An exposed β-strand poses a double problem for a binder: its backbone needs hydrogen-bond partners to replace water, while its side chains need a surface of matching shape and polarity. Here the target was an Smr/MutS family protein from Oscillospiraceae, possibly a single domain of it, whose valine- and leucine-rich strands lay between charged helix and loop residues. The binder was a nanobody, with residues numbered sequentially along each chain rather than by an antibody scheme. All structures and outcomes came from computation, and none was measured experimentally.

Target sequence: MRFKREGPVAVVDLHGVYEREARMLLEGWLNQAPEEVQELRVIHGYQRGTVLRDMVREEFAHPRVAVVLPSLNPGETRLLLRNPGKEKRTGPQTHGKKRGR

Starting nanobody: QVQLVESGGGLVQAGGSLRLACIASGRTFSIYIMAWFRQAPGKEREFVAAIEREFDQTYYGESVKGRFTISRDNAKNTVYLQMNRLKPEDTAVYFCAAGNKRGIKILEGLADGFWGQGTQVTVSS

Predicted starting complex, target first:
Amino acid sequence: MRFKREGPVAVVDLHGVYEREARMLLEGWLNQAPEEVQELRVIHGYQRGTVLRDMVREEFAHPRVAVVLPSLNPGETRLLLRNPGKEKRTGPQTHGKKRGR
Amino acid sequence: QVQLVESGGGLVQAGGSLRLACIASGRTFSIYIMAWFRQAPGKEREFVAAIEREFDQTYYGESVKGRFTISRDNAKNTVYLQMNRLKPEDTAVYFCAAGNKRGIKILEGLADGFWGQGTQVTVSS
């Protein structure tokens, strides 16, 4: 299995996977990722080309991903994940304007 | 197009507290998340904390979890970092950063992100 989990951290190894397949794997996993997972570490490599790295770091977007950070390992990228079960709507209160006098 | 100005740094004794502020100006409508990073001499830049504009959700680096609190005031385009129980290893230049709809992407050099000039925090033993 490409995805492994150790508590709040999951790891996926996409090294050697074509970009289109890697994107689909990330999308699919993130759509179903348990809410307690707070970080996904993506192993993508860097020495044989940067297509996966550039996809993960520059192009990829998903509702669960809030922060994209480097790792000490240049072939790895850290994705800090939103908690989907505790989303708070802190947007404008529905102030229908009070029309009081 | 976005300017970030940090304030609140200084010298503090171990165990003490400081509160940093970062004020954003310019094209602030493009800001969706703000964050703090720090860099000590001879070390790589380290993620400290981030807060989203539209969601009441925060993120913390492991080394500061439980001691630092990030907060924001949307009306003032300002984020704050409350730093409690400070340790000498918290000594660093603290940088404010801002990210767009895709989040904060700190991987491709500073020229592609919005960063402040930094504020020095020194924690004496």

Every mutation was in the nanobody. Each mutant was made from, and compared with, the best design up to that point, called the incumbent.

The first mutant carried E54S in CDR2, where Glu54 only grazed the target's Thr90. It ranked level with the starting design and was not kept. Serine brushed the target's Lys88 instead, suggesting a peripheral position where the negative charge mattered little.

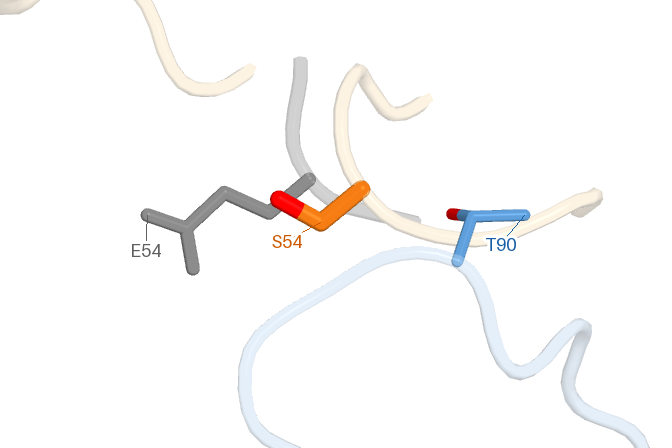
E54S near the target's Thr90, with the old side chain in gray, the new one in orange and target residues in blue. In every panel, a dashed line is a polar contact in that particular model; some don't hold up in repeat predictions, and the text doesn't count them.

E54S was then combined with Y59V in CDR2 and K105D and I106M in CDR3. Tyr59 had rested against the target's Ala66, Val67, Leu80 and Arg82; Lys105 touched target Val68, and Ile106 paired backbones with Val68 while contacting Leu69. The mutant scored below the incumbent and could not be placed reliably. Losing the broad aromatic ring was a plausible cause, though no single mutation could be blamed.

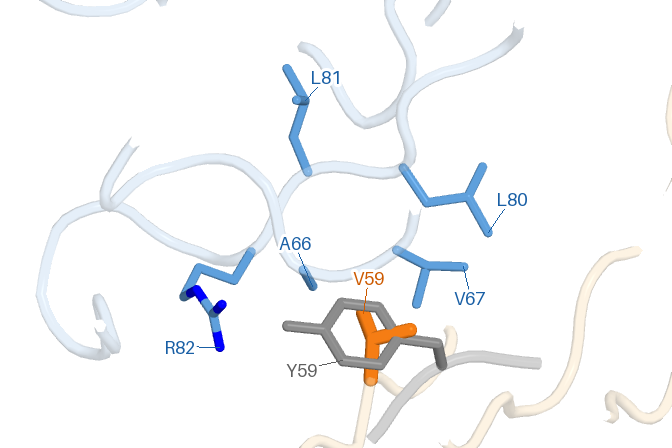
Y59V with the target's Ala66, Val67, Leu80, Leu81 and Arg82.

F55W, Y59N and L107F came together. Phe55 had lain against the target's Glu87, Tyr59 covered its strand patch, and Leu107 met the target's helical Arg57. This combination came out behind in the prediction, with no dependable binding geometry. Polar asparagine may have covered the nonpolar patch poorly, but the two enlarged side chains could also have interfered.

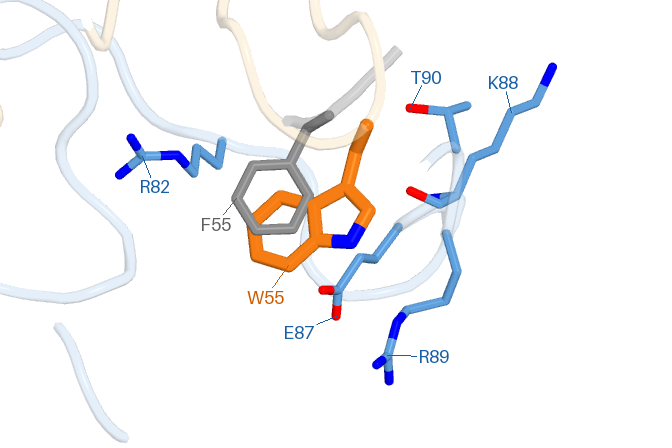
F55W laid onto the earlier design's pose, with the target's Arg82, Glu87 and Lys88.

G103T added a side chain in CDR3, where glycine had made only faint contact with the target's Ala66. The mutant ranked better and became the incumbent. Threonine nestled against target Val65 and hydrogen-bonded to its backbone, a dual role that suits a residue bearing both methyl and hydroxyl groups and probably explained the gain. The pose shifted too: binder Phe37 left target Leu69, and binder Arg102 gained a backbone hydrogen bond to target Arg82, bringing their positive charges close.

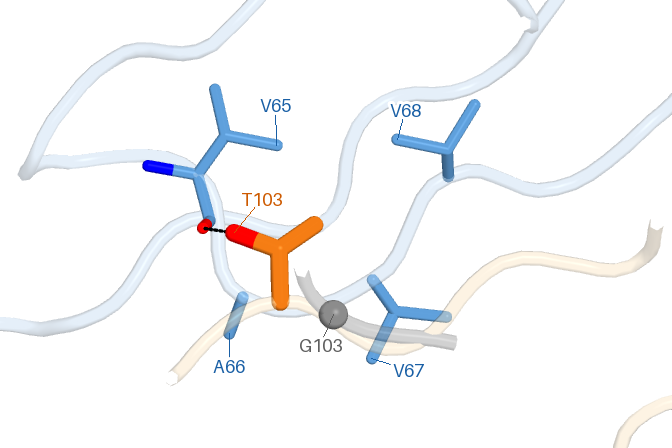
G103T beside the target's Val65, Ala66, Val67 and Val68.

The next mutant combined Q57N, I104L, K105Y and L110K. Gln57 had contacted the target's Arg82, Asn83 and Lys86, hydrogen-bonding to the Asn83 backbone. Ile104 paired backbones with target Ala66 and Val68, Lys105 touched Val68 and bonded to the target's Glu58 backbone, and Leu110 had no lasting partner.

The set scored above the incumbent, and all four mutations were carried forward. Tyr105 kept the Val68 contact and bonded to the target's Phe60 backbone instead, while Leu104 preserved the pairing. Asn57 touched its neighbours only lightly, and Lys110 stayed unengaged. Tyrosine's mix of nonpolar surface and hydrogen bonding may have helped, but its share was not isolated.

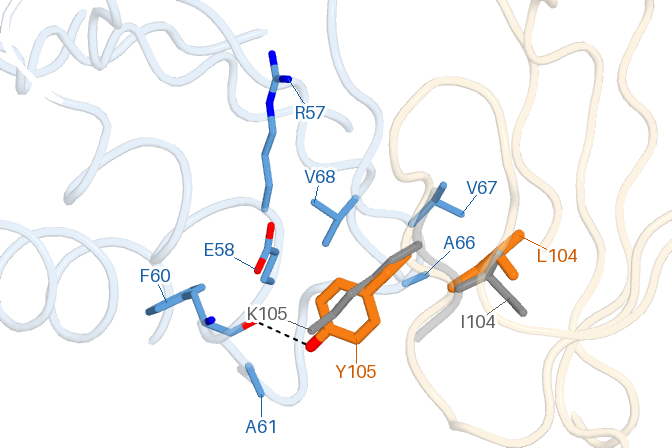
K105Y and I104L with the target's Glu58, Phe60, Ala66 and Val68.

I106R replaced an isoleucine that paired with the target's Val68 backbone and leaned on its Leu69 and Pro70. The mutant ranked far worse. Arginine found no stable contact, the pose moved, and binder Arg102 and Thr103 lost their hydrogen bonds to the target. A long, charged side chain apparently could not settle on this nonpolar patch, unseating the neighbouring loop residues as well.

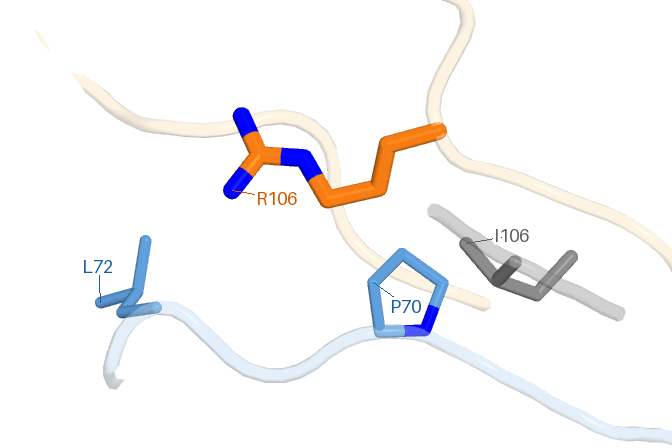
I106R near the target's Pro70 and Leu72, with the old binder laid onto the new pose.

E52G, T103D and Y105R altered the CDR2 glutamate that formed a salt bridge with the target's Arg82, the threonine at target Val65, and the tyrosine at target Phe60 and Val68. Together they scored far below the incumbent, and the model offered no trustworthy pose. Glycine could not form the salt bridge, and aspartate would probably sit badly against valine and backbone carbonyls, but the individual costs were unknown.

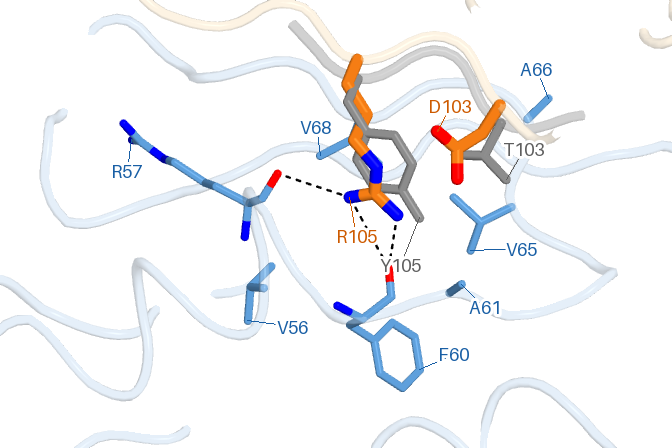
Y105R and T103D with the target's Phe60, Val65, Ala66 and Val68.

R102P changed the CDR3 arginine whose backbone bonded to the target's Arg82 and whose charge lay near that same residue. It came out ahead in the prediction and took over as incumbent. Proline kept the hydrogen bond, presumably through its carbonyl, since it has no backbone NH. Relief of charge repulsion and a stiffer loop were both reasonable explanations.

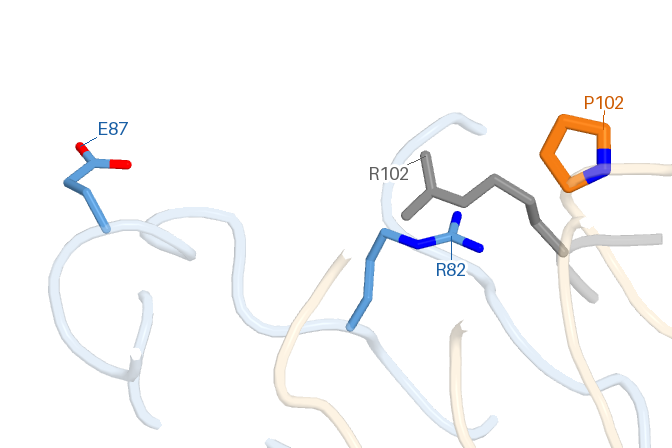
R102P near the target's Arg82 and Glu87.

Another mutant joined E52D, F55T and L107S. Glu52 still held the salt bridge to target Arg82, whereas Phe55 by now had no persistent contact and Leu107 only skimmed target Glu58. It ranked better, so all three mutations stayed. Asp52 retained the salt bridge, Thr55 met target Glu87, and Ser107 made no regular contact. Binder Phe47 and Leu104 also reached target Val67, and binder Asn57 settled against Lys86. Smaller side chains may have allowed a closer fit, although none could be credited separately.

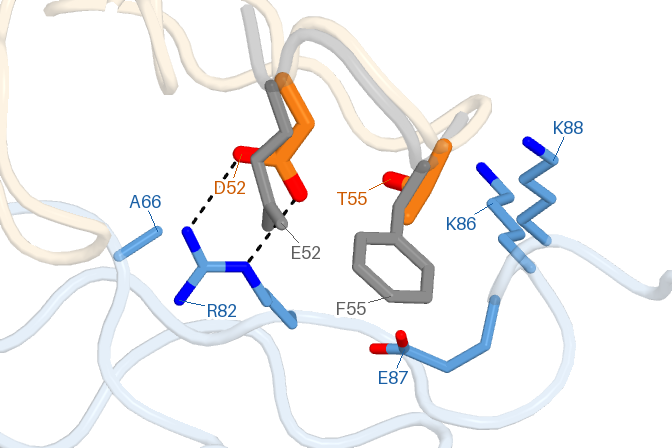
E52D and F55T with the target's Arg82, Lys86, Glu87 and Lys88.

Y105H exchanged the tyrosine that lay against the target's Glu58 and Val68 and bonded to its Phe60 backbone. The prediction put this mutant behind the incumbent. Histidine reproduced those contacts, but neighbouring binder Ile106 lost touch with target Leu69. The smaller, more polar ring perhaps supported the loop less well.

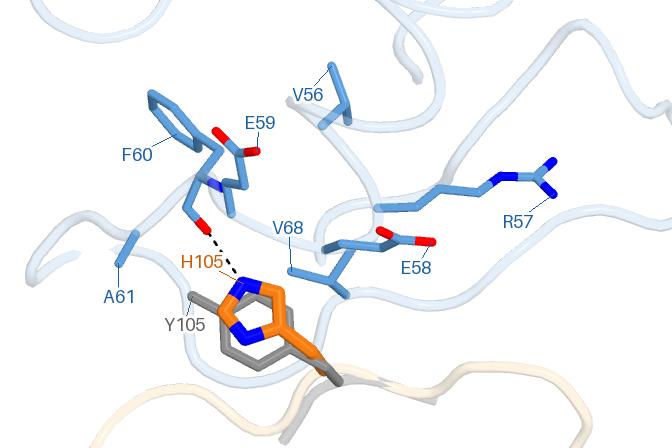
Y105H with the target's Glu58, Phe60 and Val68.

D112E lengthened a CDR3 acid that had no consistent contact with the target. The ranking was essentially unchanged, and the incumbent remained. Glutamate also stayed clear, as might be expected of a conservative swap off the interface, though binder Thr103 lost its packing against target Val65.

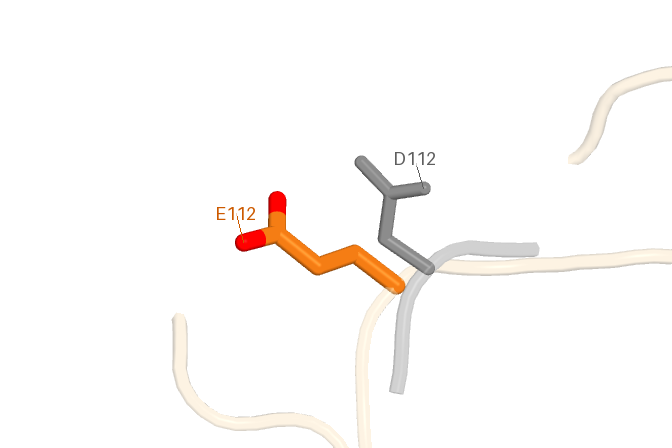
D112E, with no target residue close enough to be drawn.

E54S, I106V and E108S were tried as a group. Glu54 just reached the target's Lys88, Glu108 had no steady partner, and Ile106 contacted target Val67, Leu69 and Pro70 while pairing with Val68. The mutant scored about even with the incumbent and was set aside. Neither serine engaged the target, while valine kept the pairing and the Leu69 and Pro70 contacts. Binder Ser107 gained Pro70, and Thr103 loosened from Val65. A smaller branched, nonpolar residue therefore seemed acceptable at position 106.

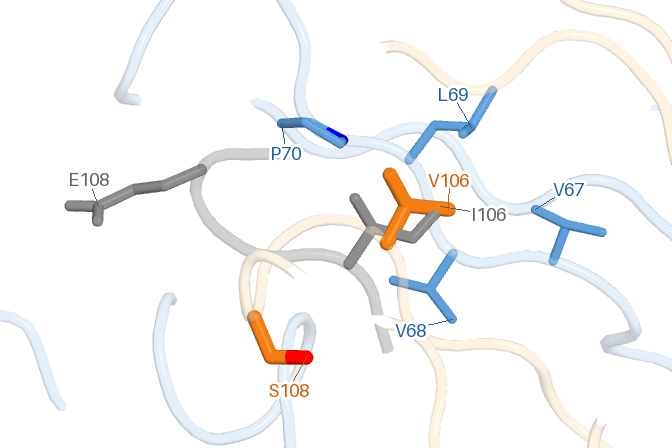
I106V and E108S with the target's Val67, Val68, Leu69 and Pro70.

A111Q enlarged a CDR3 alanine that lacked any regular target contact. The result ranked worse. Glutamine found no partner either, while binder Leu104 lost target Val67 and binder Tyr105 gained target Arg57. Direct contacts did not explain the decline; the extra bulk may have altered the loop's shape.

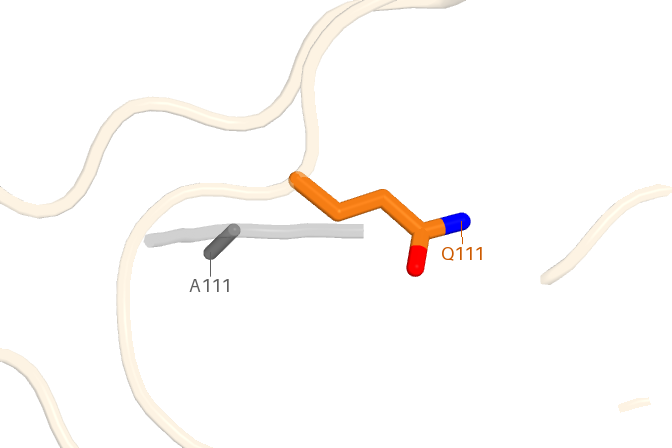
A111Q, with no target residue near enough to show.

P102I replaced the proline whose backbone bonded to the target's Arg82. This mutant scored below the incumbent. The bond survived, but binder Leu104 no longer met target Val67. Because isoleucine is also uncharged, proline's advantage probably involved its constrained backbone and not merely the absence of a positive charge.

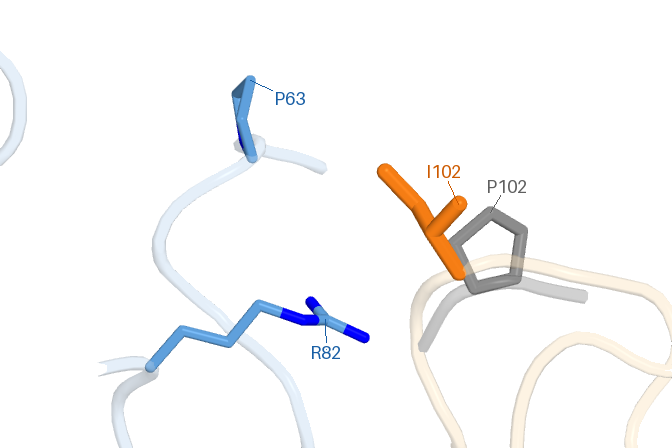
P102I with the target's Pro63 and Arg82.

A50D introduced an acid in CDR2, where alanine had lightly touched the target's Val67. It came out far behind in the prediction, and no credible arrangement of the complex emerged. A carboxylate confined beside valine would probably have shed water without finding a compensating partner.

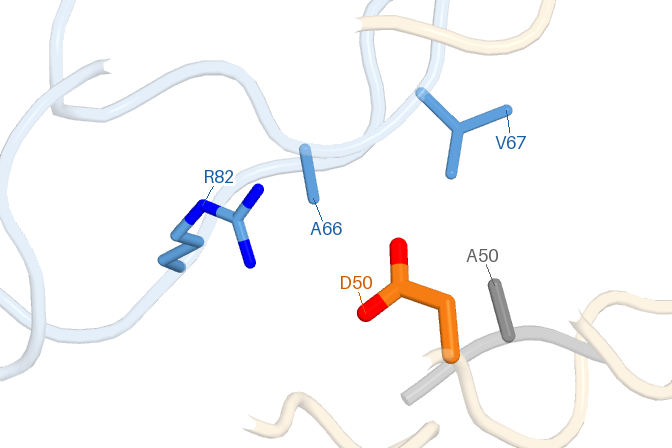
A50D with the target's Ala66, Val67 and Arg82.

Y59F removed the hydroxyl from the ring covering the target's Ala66, Val67, Leu80 and Arg82. It ranked neither better nor worse to any clear degree, leaving the incumbent in place. Phenylalanine kept those contacts and added target Leu81, while binder Asn57 lost its packing on target Asn83. The ring, rather than the hydroxyl, appeared to do the work, consistent with the poorer combinations containing valine or asparagine here.

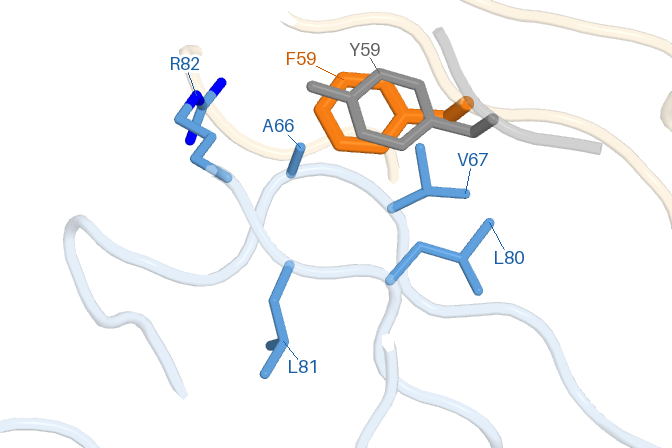
Y59F with the target's Ala66, Val67, Leu80, Leu81 and Arg82.

The best design overall carried E52D, F55T, Q57N, R102P, G103T, I104L, K105Y, L107S and L110K. It ranked far better than the starting nanobody, and its interface was predicted with confidence.

Final nanobody: QVQLVESGGGLVQAGGSLRLACIASGRTFSIYIMAWFRQAPGKEREFVAAIDRETDNTYYGESVKGRFTISRDNAKNTVYLQMNRLKPEDTAVYFCAAGNKPTLYISEGKADGFWGQGTQVTVSS

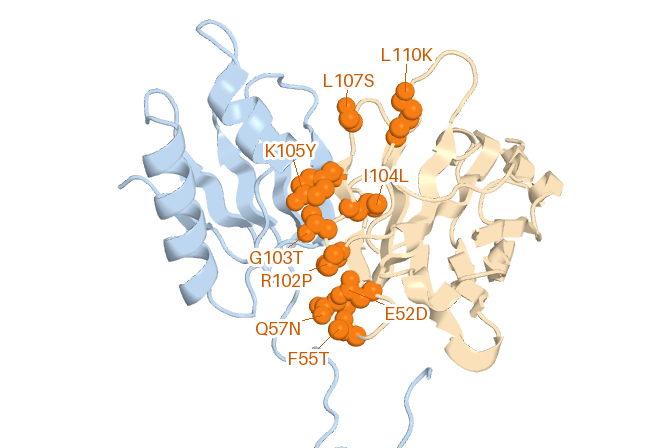
The final complex, with the target in pale blue, the binder in pale orange and side chains that differ from the start as orange spheres.

The predictions favored a CDR3 that paired with the target's Ala66 and Val68 backbone through nonpolar residues: leucine or isoleucine at binder position 104, and isoleucine or valine at 106. Around this core they preferred proline at 102, threonine at 103 against target Val65, and tyrosine at 105 reaching the target's Phe60 backbone. An aromatic ring at binder position 59 and framework Phe47 covered the patch around target Val67 and Leu80. An acid at binder position 52 met target Arg82 throughout the winning designs, although its value was never tested alone.

The predictions argued most strongly against charge on the nonpolar strand surface, as with aspartate at binder position 50 or arginine at 106. They also disfavored histidine in place of Tyr105, giving up Pro102, and replacing the small Ala111 with glutamine. Binder positions 54, 108 and 112 appeared tolerant of the polar substitutions tried.